Client: The target is a DUF5615 family PIN-like protein from Anaerolineae: MSKVKILLDEDVWVGLAEALRENGYDAISVRALNRMGFSDEEQMAFATADNRTILTHNIQDFAPMVADYFERGIPNSGVIVARQFDKGTLLRRTLTLLKSVTSEEMANTLRFV

The starting nanobody, numbered sequentially, is: EVQLVESGGGLVQPGGSLRLSCTTSTSLLNISKVGWYRQAPGKQRELVASIFSDGTTNYADSMKGRFTISRDNARNTVFLEMNNLTTEDTAVYYCNAKVRIGSYKTKAYWGQGTQVTVSS

The two are predicted to dock like this:
Amino acid sequence: MSKVKILLDEDVWVGLAEALRENGYDAISVRALNRMGFSDEEQMAFATADNRTILTHNIQDFAPMVADYFERGIPNSGVIVARQFDKGTLLRRTLTLLKSVTSEEMANTLRFV
Amino acid sequence: EVQLVESGGGLVQPGGSLRLSCTTSTSLLNISKVGWYRQAPGKQRELVASIFSDGTTNYADSMKGRFTISRDNARNTVFLEMNNLTTEDTAVYYCNAKVRIGSYKTKAYWGQGTQVTVSS
């Protein structure tokens, strides 16, 4: 049973990565990887290659993409969609979700916090 | 091929304001997200603000509520209003657009940038 590994989309508070790491999760931001401004498909491919679930505020693009990948049988490491919460709420809700799922359970799945 | 043209940069005094424009060659209705980024000399490019097709906005913490992103669909333009500028805001400002090229695919485009210089 593996803990979820996280890739934060560029619009997500970069400090969340450090806060998640302080709570024992492998988390990194695309900002730290200098991968800002890439297409969502490029970010999904990178995340899947590194077995990372994407955490994003961008439901408009990621929800249809996950649905399409599922229909076409294209594997992915999952997506977590979060609203634009304040920092404390974002951290708390993200941790609650991450404690409830494994990396294997996140595969090919869209979750909300 | 989608083109993005930034404008509105220039020289401004500390405490001043500027409004940047990013005009796209395609309808903003085809664009899922527009972001403003900046790069100061010797520094990594950083996200300033972004606006999604549903009107939701996001701002980097370092902007401290001084900047406002907005869009005008009729003019295919996204704006960045920058207030209370300091010398630390001196940078080239770029826009980036994620354009929908299918029901589930996007392609990202960058503008050429516009210089903002804050000095007394």
């Amino acid at each position: 049973m593996s803990k979820v590994k996280i890739l934060l989309d560029e619009d997500v508070w970069v400090g969340l990565a450090e806060a998640l790491r302080e709570n024992g999760y492998d988390a990194i931001s695309v900002r730290a990887l200098n991968r800002m401004g890439f297409s969502d498909e490029e970010q999904m491919a990178f995340a899947t290659a590194d077995n990372r679930t994407i955490l994003t505020h961008n439901i408009q693009d990621f929800a249809p993409m996950v649905a399409d990948y599922f229909e076409r049988g294209i594997p992915n490491s999952g997506v977590i969609v979060a609203r634009q919460f304040d920092k404390g709420t974002l951290l708390r809700r993200t941790l609650t979700l991450l404690k409830s799922v494994t990396s294997e359970e996140m595969a090919n799945t869209l979750r909300f916090v | 091929e989608v083109q993005l043209v930034e404008s509105g940069g220039g020289l401004v005094q500390p405490g001043g304001s500027l409004r940047l424009s990013c005009t796209t060659s395609t309808s903003l209705l085809n664009i899922s997200k527009v972001g403003w980024y900046r790069q100061a000399p010797g520094k990594q490019r950083e996200l300033v603000a972004s606006i999604f097709s549903d009107g939701t906005t996001n701002y980097a913490d370092s902007m401290k509520g001084r900047f406002t992103i907005s869009r005008d669909n009729a003019r295919n333009t996204v704006f960045l209003e920058m207030n209370n500028l300091t010398t630390e805001d001196t940078a080239v400002y770029y826009c980036n657009a994620k354009v929908r090229i299918g029901s589930y695919k996007t392609k990202a485009y960058w503008g050429q940038g516009t210089q903002v210089t804050v000095s007394s």

Consultant: Every structure and verdict on binding here is a prediction from a modelled interface, not a measurement.

Client: What does S to R at binder position 50 do?

Consultant: Predicted affinity falls sharply. S50, in CDR2, hydrogen-bonds to target D11, and with arginine the binder has no reliable placement. The charge suits an aspartate, so size may be the problem.

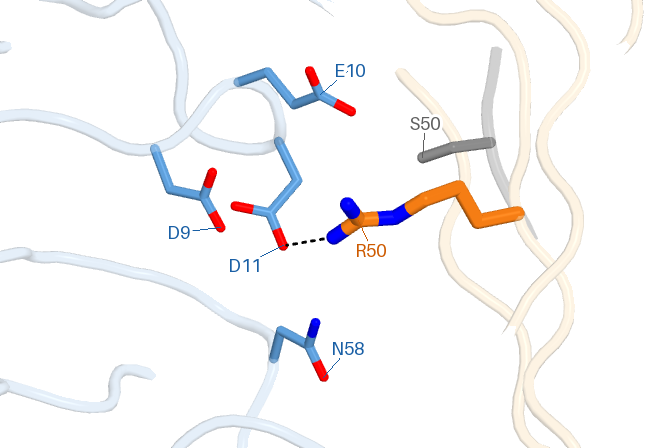
S to R at position 50 near target D9, E10, D11 and N58, with the old side chain gray, the new one orange and the target blue. In every panel, a dashed line is a polar contact in that particular model; the text goes by what most predictions agree on, which may be fewer bonds.

Client: And T to M at position 106, in CDR3?

Consultant: This mutant scores far below the starting design. T106 only grazes target S39, D40 and D61, which does not explain why methionine leaves no convincing complex.

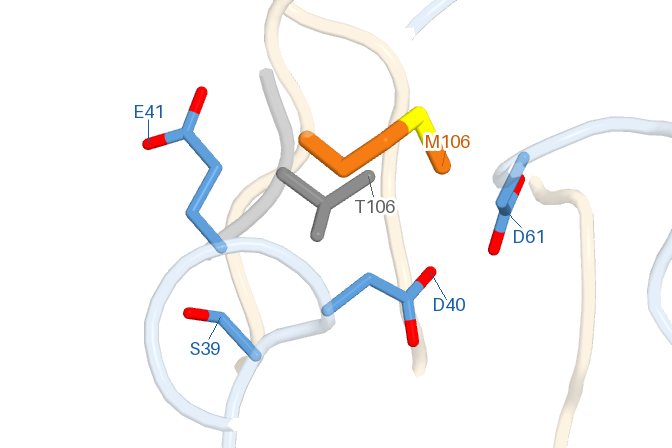
T to M at position 106, with target S39, D40, E41 and D61.

Client: K to S next door, at position 107?

Consultant: The modelled interface improves, making this the current lead. Either residue merely brushes target S39, but binder T106 gains a hydrogen bond to the target's D40 backbone. A shorter neighbour may let the loop settle.

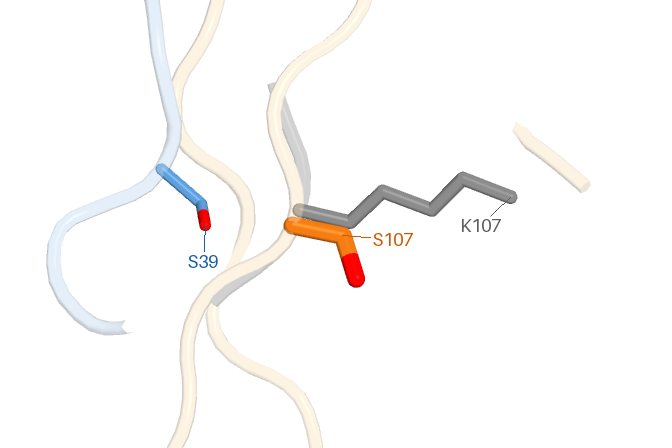
K to S at position 107, beside target S39.

Client: What about D to S at position 54, in CDR2?

Consultant: The predicted effect is neutral, so the aspartate stays. Both side chains hardly reach target Q60.

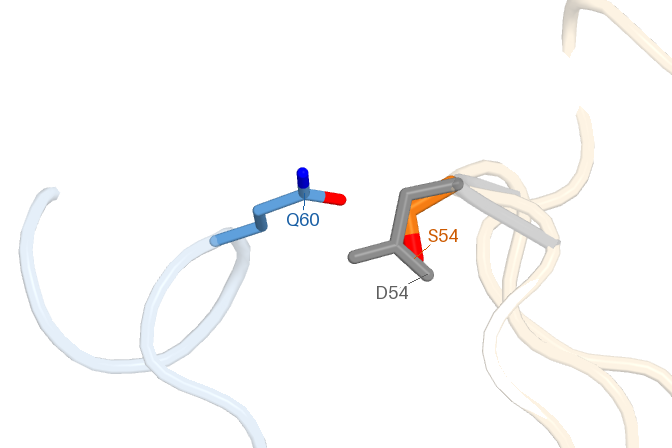
D to S at position 54, beside target Q60.

Client: Y to F at position 104, in CDR3?

Consultant: It ranks level with the current lead and is not kept. Both rings rest against target P64 and D68, suggesting that the hydroxyl adds little.

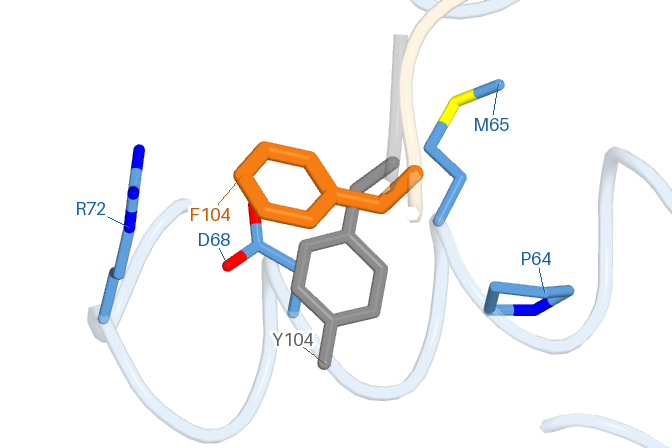
Y to F at position 104, with target P64, M65, D68 and R72.

Client: Suppose F to N at position 52, R to Y at position 100 and T to R at position 106 come together.

Consultant: The predicted effect is strongly negative. In the current lead, F52 lies against target D11 and N58, R100 hydrogen-bonds to target Q60 and pairs with target D61, and T106 bonds to the target's D40 backbone. The mutant has no dependable pose, and this comparison cannot apportion blame.

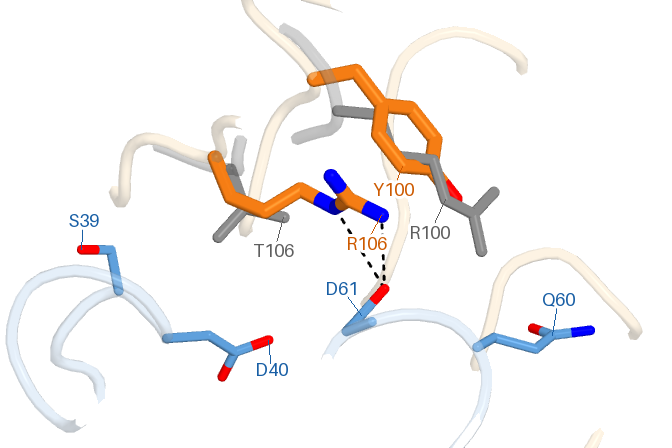
T to R at position 106 and R to Y at position 100, with target S39, D40, Q60 and D61.

Client: And F to N at position 52 alone?

Consultant: That ranks far lower too. Asparagine gives up the CDR2 ring's packing against target D11 and N58, scarcely reaching D11, and binder T106 loses its bond to the target backbone. The broad aromatic face seems to matter even against polar residues.

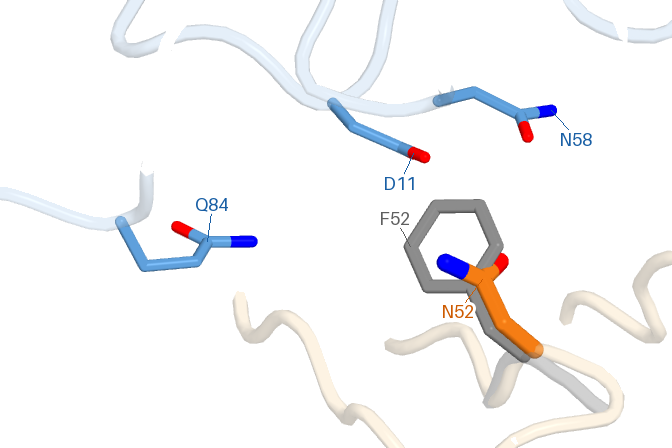
F to N at position 52, with target D11, N58 and Q84.

Client: D to R at position 54?

Consultant: Predicted affinity holds steady, and the current lead stands. Arginine is long enough to lean on target Q60, but neither that contact nor the reversed charge brings an evident benefit.

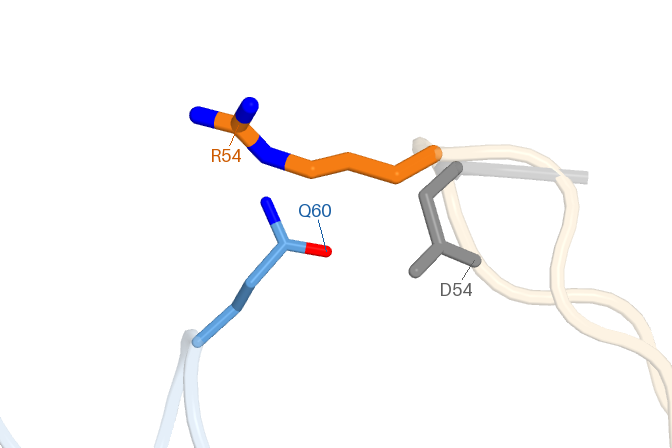
D to R at position 54, beside target Q60.

Client: How about S to G at position 32, S to T at position 53 and K to H at position 98?

Consultant: The modelled interface deteriorates. Position 32, in CDR1, loses its hydrogen bond to target D61, and position 53 loses one to target Q60. In CDR3, the mostly uncharged H98 trades a salt bridge with target D40 for a bond to the target's F38 backbone. Nearby contacts also rearrange, and no single cause is isolated.

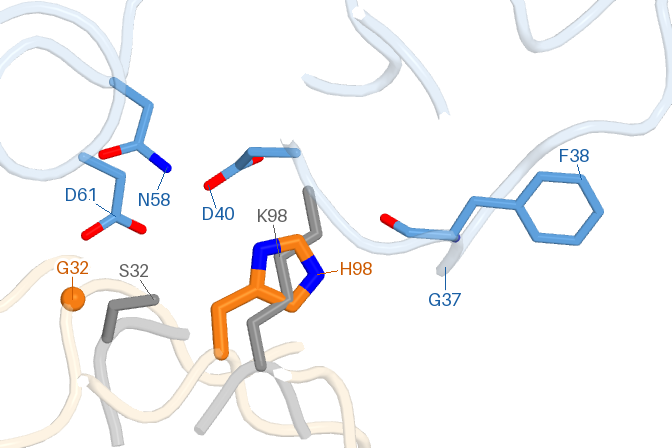
K to H at position 98 and S to G at position 32, with target G37, F38, D40, N58 and D61.

Client: N to V at position 96, in CDR3?

Consultant: Predicted affinity falls steeply. N96 sits against target G37 and hydrogen-bonds to its backbone. Valine's side chain cannot make that bond, which may be why no credible pose emerges.

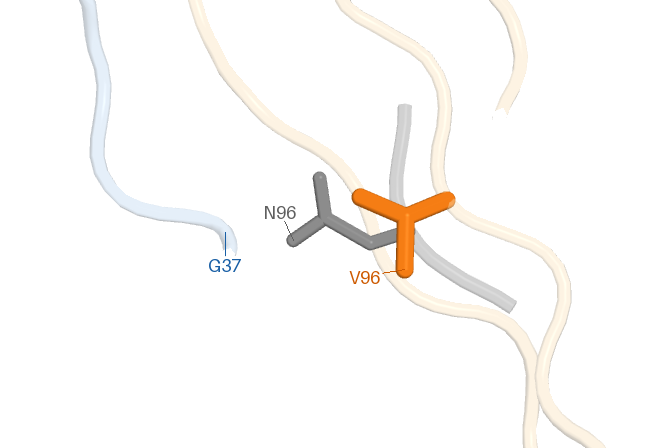
N to V at position 96, beside target G37.

Client: What of S to G at position 32, F to E at position 52 and N to I at position 58?

Consultant: Together they score far below the current lead, with no trustworthy placement. Gone are the serine that bonds to target D61, the ring against target D11 and N58, and the CDR2 asparagine that bonds to the target's D11 backbone. Glutamate might also repel D11, though its share is unknown.

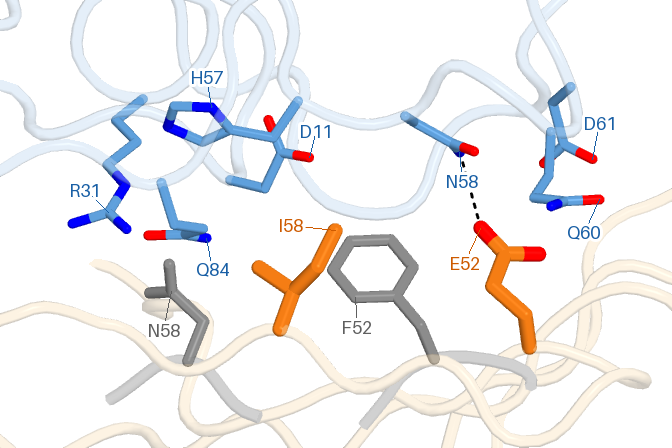
F to E at position 52 and N to I at position 58, with target D11, R31, H57, N58, Q60, D61 and Q84.

Client: K to R at position 33, in CDR1?

Consultant: Predicted affinity rises greatly, and this becomes the current lead. Arginine keeps lysine's salt bridges with target E10 and D11 and adds packing against both, plausibly through its broad, flat guanidinium group. Binder F52 gains contact with target H57, and binder T106 with target D61, although binder N58 loses its bond to the target's D11 backbone.

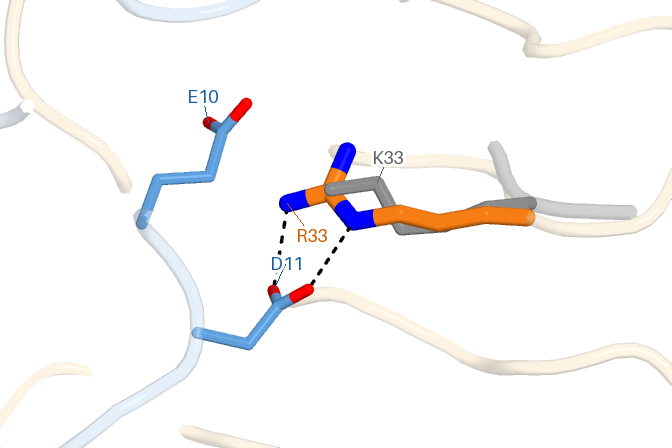
K to R at position 33, with target E10 and D11.

Client: T to D at position 56, K to H at position 105 and T to W at position 106?

Consultant: This mutant ranks much lower. The binder shifts: position 56, in CDR2, leaves target Q84 for a salt bridge with target R31, position 105 moves from target E41 to Q60, and position 106 from target D40 and D61 to N58. Binder S50, S53 and R100 lose polar links. The displacement probably does the damage, but its trigger is unclear.

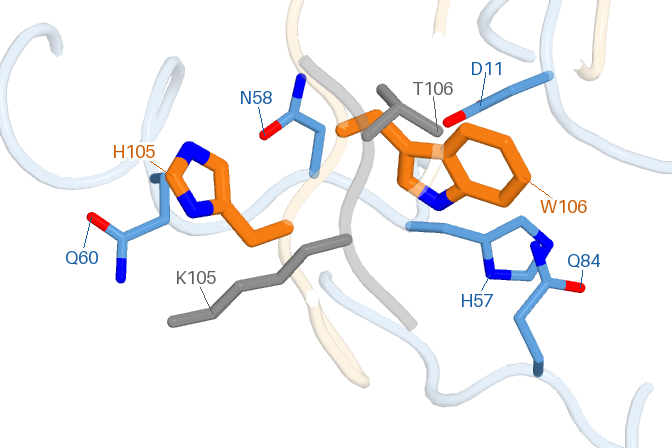
T to W at position 106 and K to H at position 105, with the old binder laid onto the new pose beside target D11, H57, N58, Q60 and Q84.

Client: And D to N at position 54, with T to D at position 56 and T to W at position 106?

Consultant: The predicted effect is positive, and all three enter the current lead. Position 54 still skims target Q60, and position 56 still rests on target Q84. Where threonine bonds to target D40, W106 spreads across target E41, D61, P64, M65 and D68, a helical surface that seems to suit a large ring. It hydrogen-bonds to the target's D61 backbone, and its own backbone bonds to target S39 and E41.

Binder K98 gains a salt bridge with target E10, while binder R100 trades its bridge to target D61 for packing on P64. Tryptophan changes the contacts most, but the credit belongs to the set.

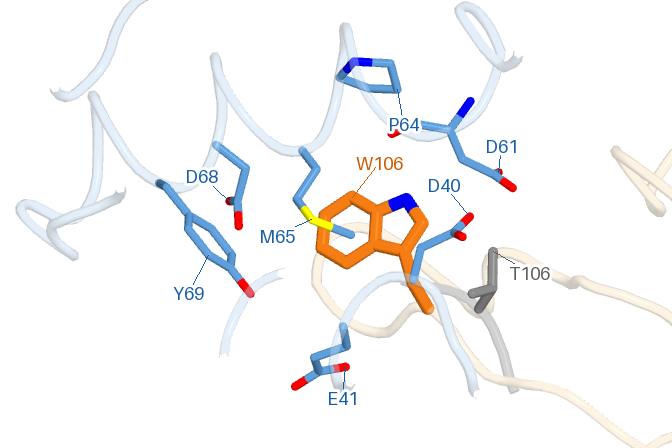
T to W at position 106, with target D40, E41, D61, P64, M65, D68 and Y69.

Client: R to I at position 33?

Consultant: The modelled interface deteriorates severely, leaving no reliable pose. Isoleucine is short and uncharged, so it cannot replace the salt bridges to target E10 and D11.

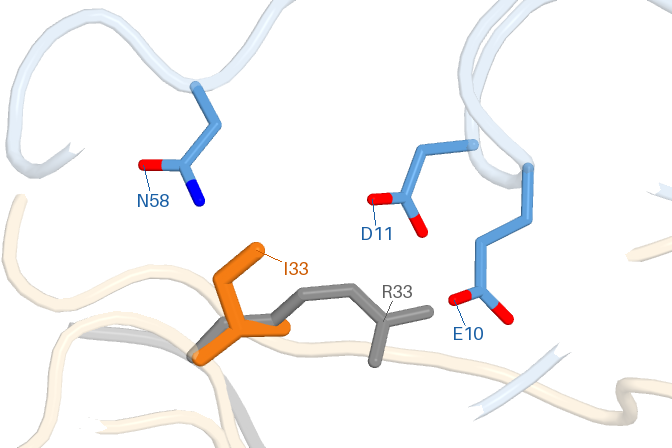
R to I at position 33, overlaid on the earlier pose with target E10, D11 and N58.

Client: S to R at position 53?

Consultant: It scores about even and is not carried forward. Arginine turns a faint contact with target Q60 into a hydrogen bond, perhaps offset by the cost of ordering a flexible side chain.

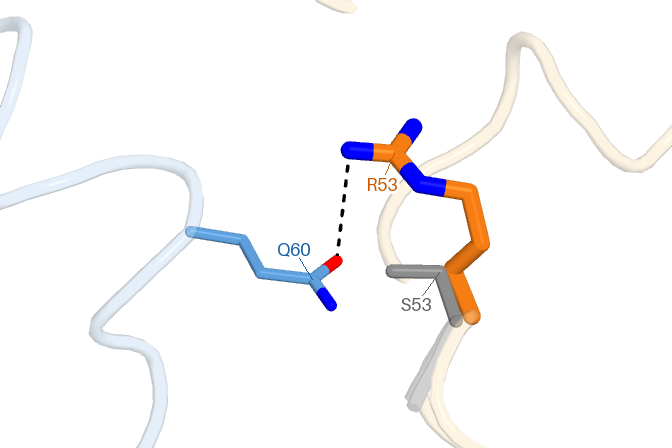
S to R at position 53, beside target Q60.

Client: R to Y at position 33?

Consultant: It ranks far below the current lead and has no convincing placement. Tyrosine offers a flat surface and a hydroxyl, but target E10 and D11 apparently need a positive charge.

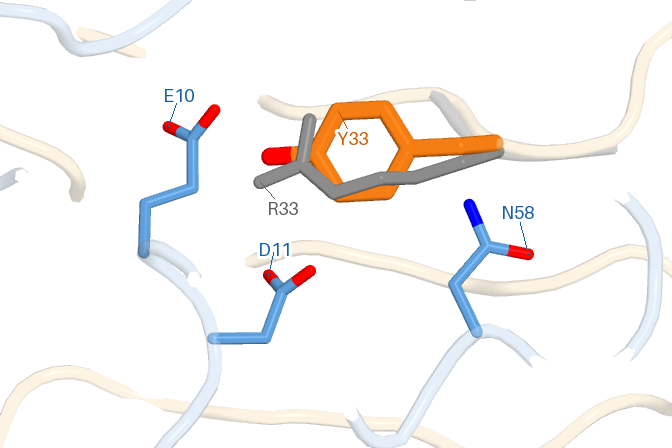
R to Y at position 33, overlaid on the earlier pose with target E10, D11 and N58.

Client: S to D at position 32, with S to G at positions 53 and 107?

Consultant: Predicted affinity falls a long way. D32 replaces a hydrogen bond to target D61 with a like charge close by. The glycines give up marginal contacts with target Q60 and S39, and binder W106 loses its backbone bond to S39. Repulsion and looser loops could both contribute.

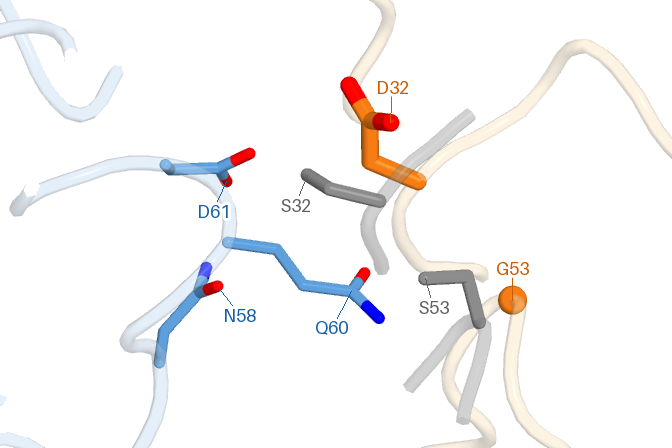
S to D at position 32 and S to G at position 53, with target N58, Q60 and D61.

Client: W to H at position 106?

Consultant: The predicted effect is negative. Histidine still hydrogen-bonds to target E41 and D61 but packs only against D61, and binder K98 loses its bridge to target E10. The smaller ring probably covers too little of the surface.

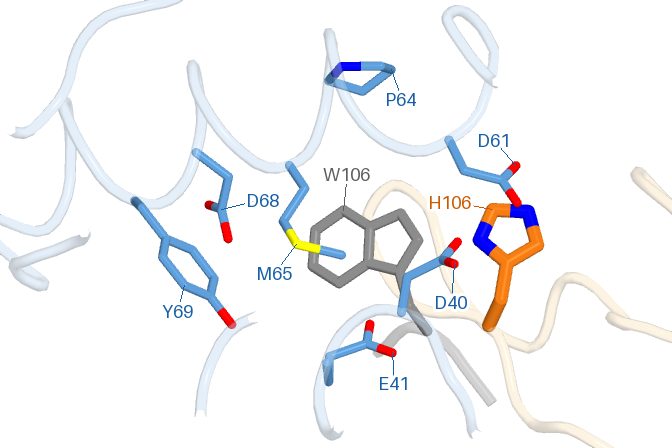
W to H at position 106, with target D40, E41, D61, P64, M65, D68 and Y69.

Client: Which design is best overall?

Consultant: The current lead, which ranks far higher than the start and has a confidently modelled interface. Its substitutions are K to R at position 33, D to N at position 54, T to D at position 56, T to W at position 106 and K to S at position 107.

Its sequence is: EVQLVESGGGLVQPGGSLRLSCTTSTSLLNISRVGWYRQAPGKQRELVASIFSNGDTNYADSMKGRFTISRDNARNTVFLEMNNLTTEDTAVYYCNAKVRIGSYKWSAYWGQGTQVTVSS

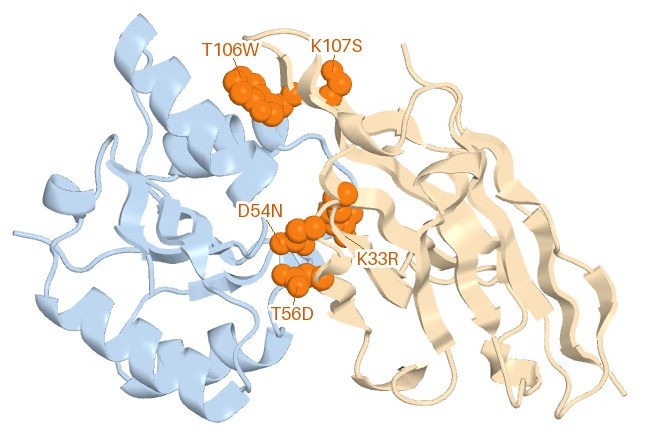
The whole final complex, with the target pale blue, the binder pale orange and the substituted side chains as orange spheres.

Client: What does this target want from a binder?

Consultant: The predictions favor positive charge facing target E10, D11 and D40, supplied by binder R33 and K98, with arginine preferred to lysine at position 33. They favor aromatic surfaces at binder F52 and W106, and compact hydrogen-bonding residues at S50 and N96, and probably S32. Serine is preferred to lysine at position 107, while positions 53, 54 and 104 tolerate the single substitutions tried.

They argue against an uncharged residue at position 33, arginine at 50, valine at 96, losing the ring at 52 and, less certainly, an acid beside target D61. Hydrophobic bulk at position 106 is not enough by itself: methionine fares badly in the starting design, and tryptophan's outcome depends on the substitutions that accompany it.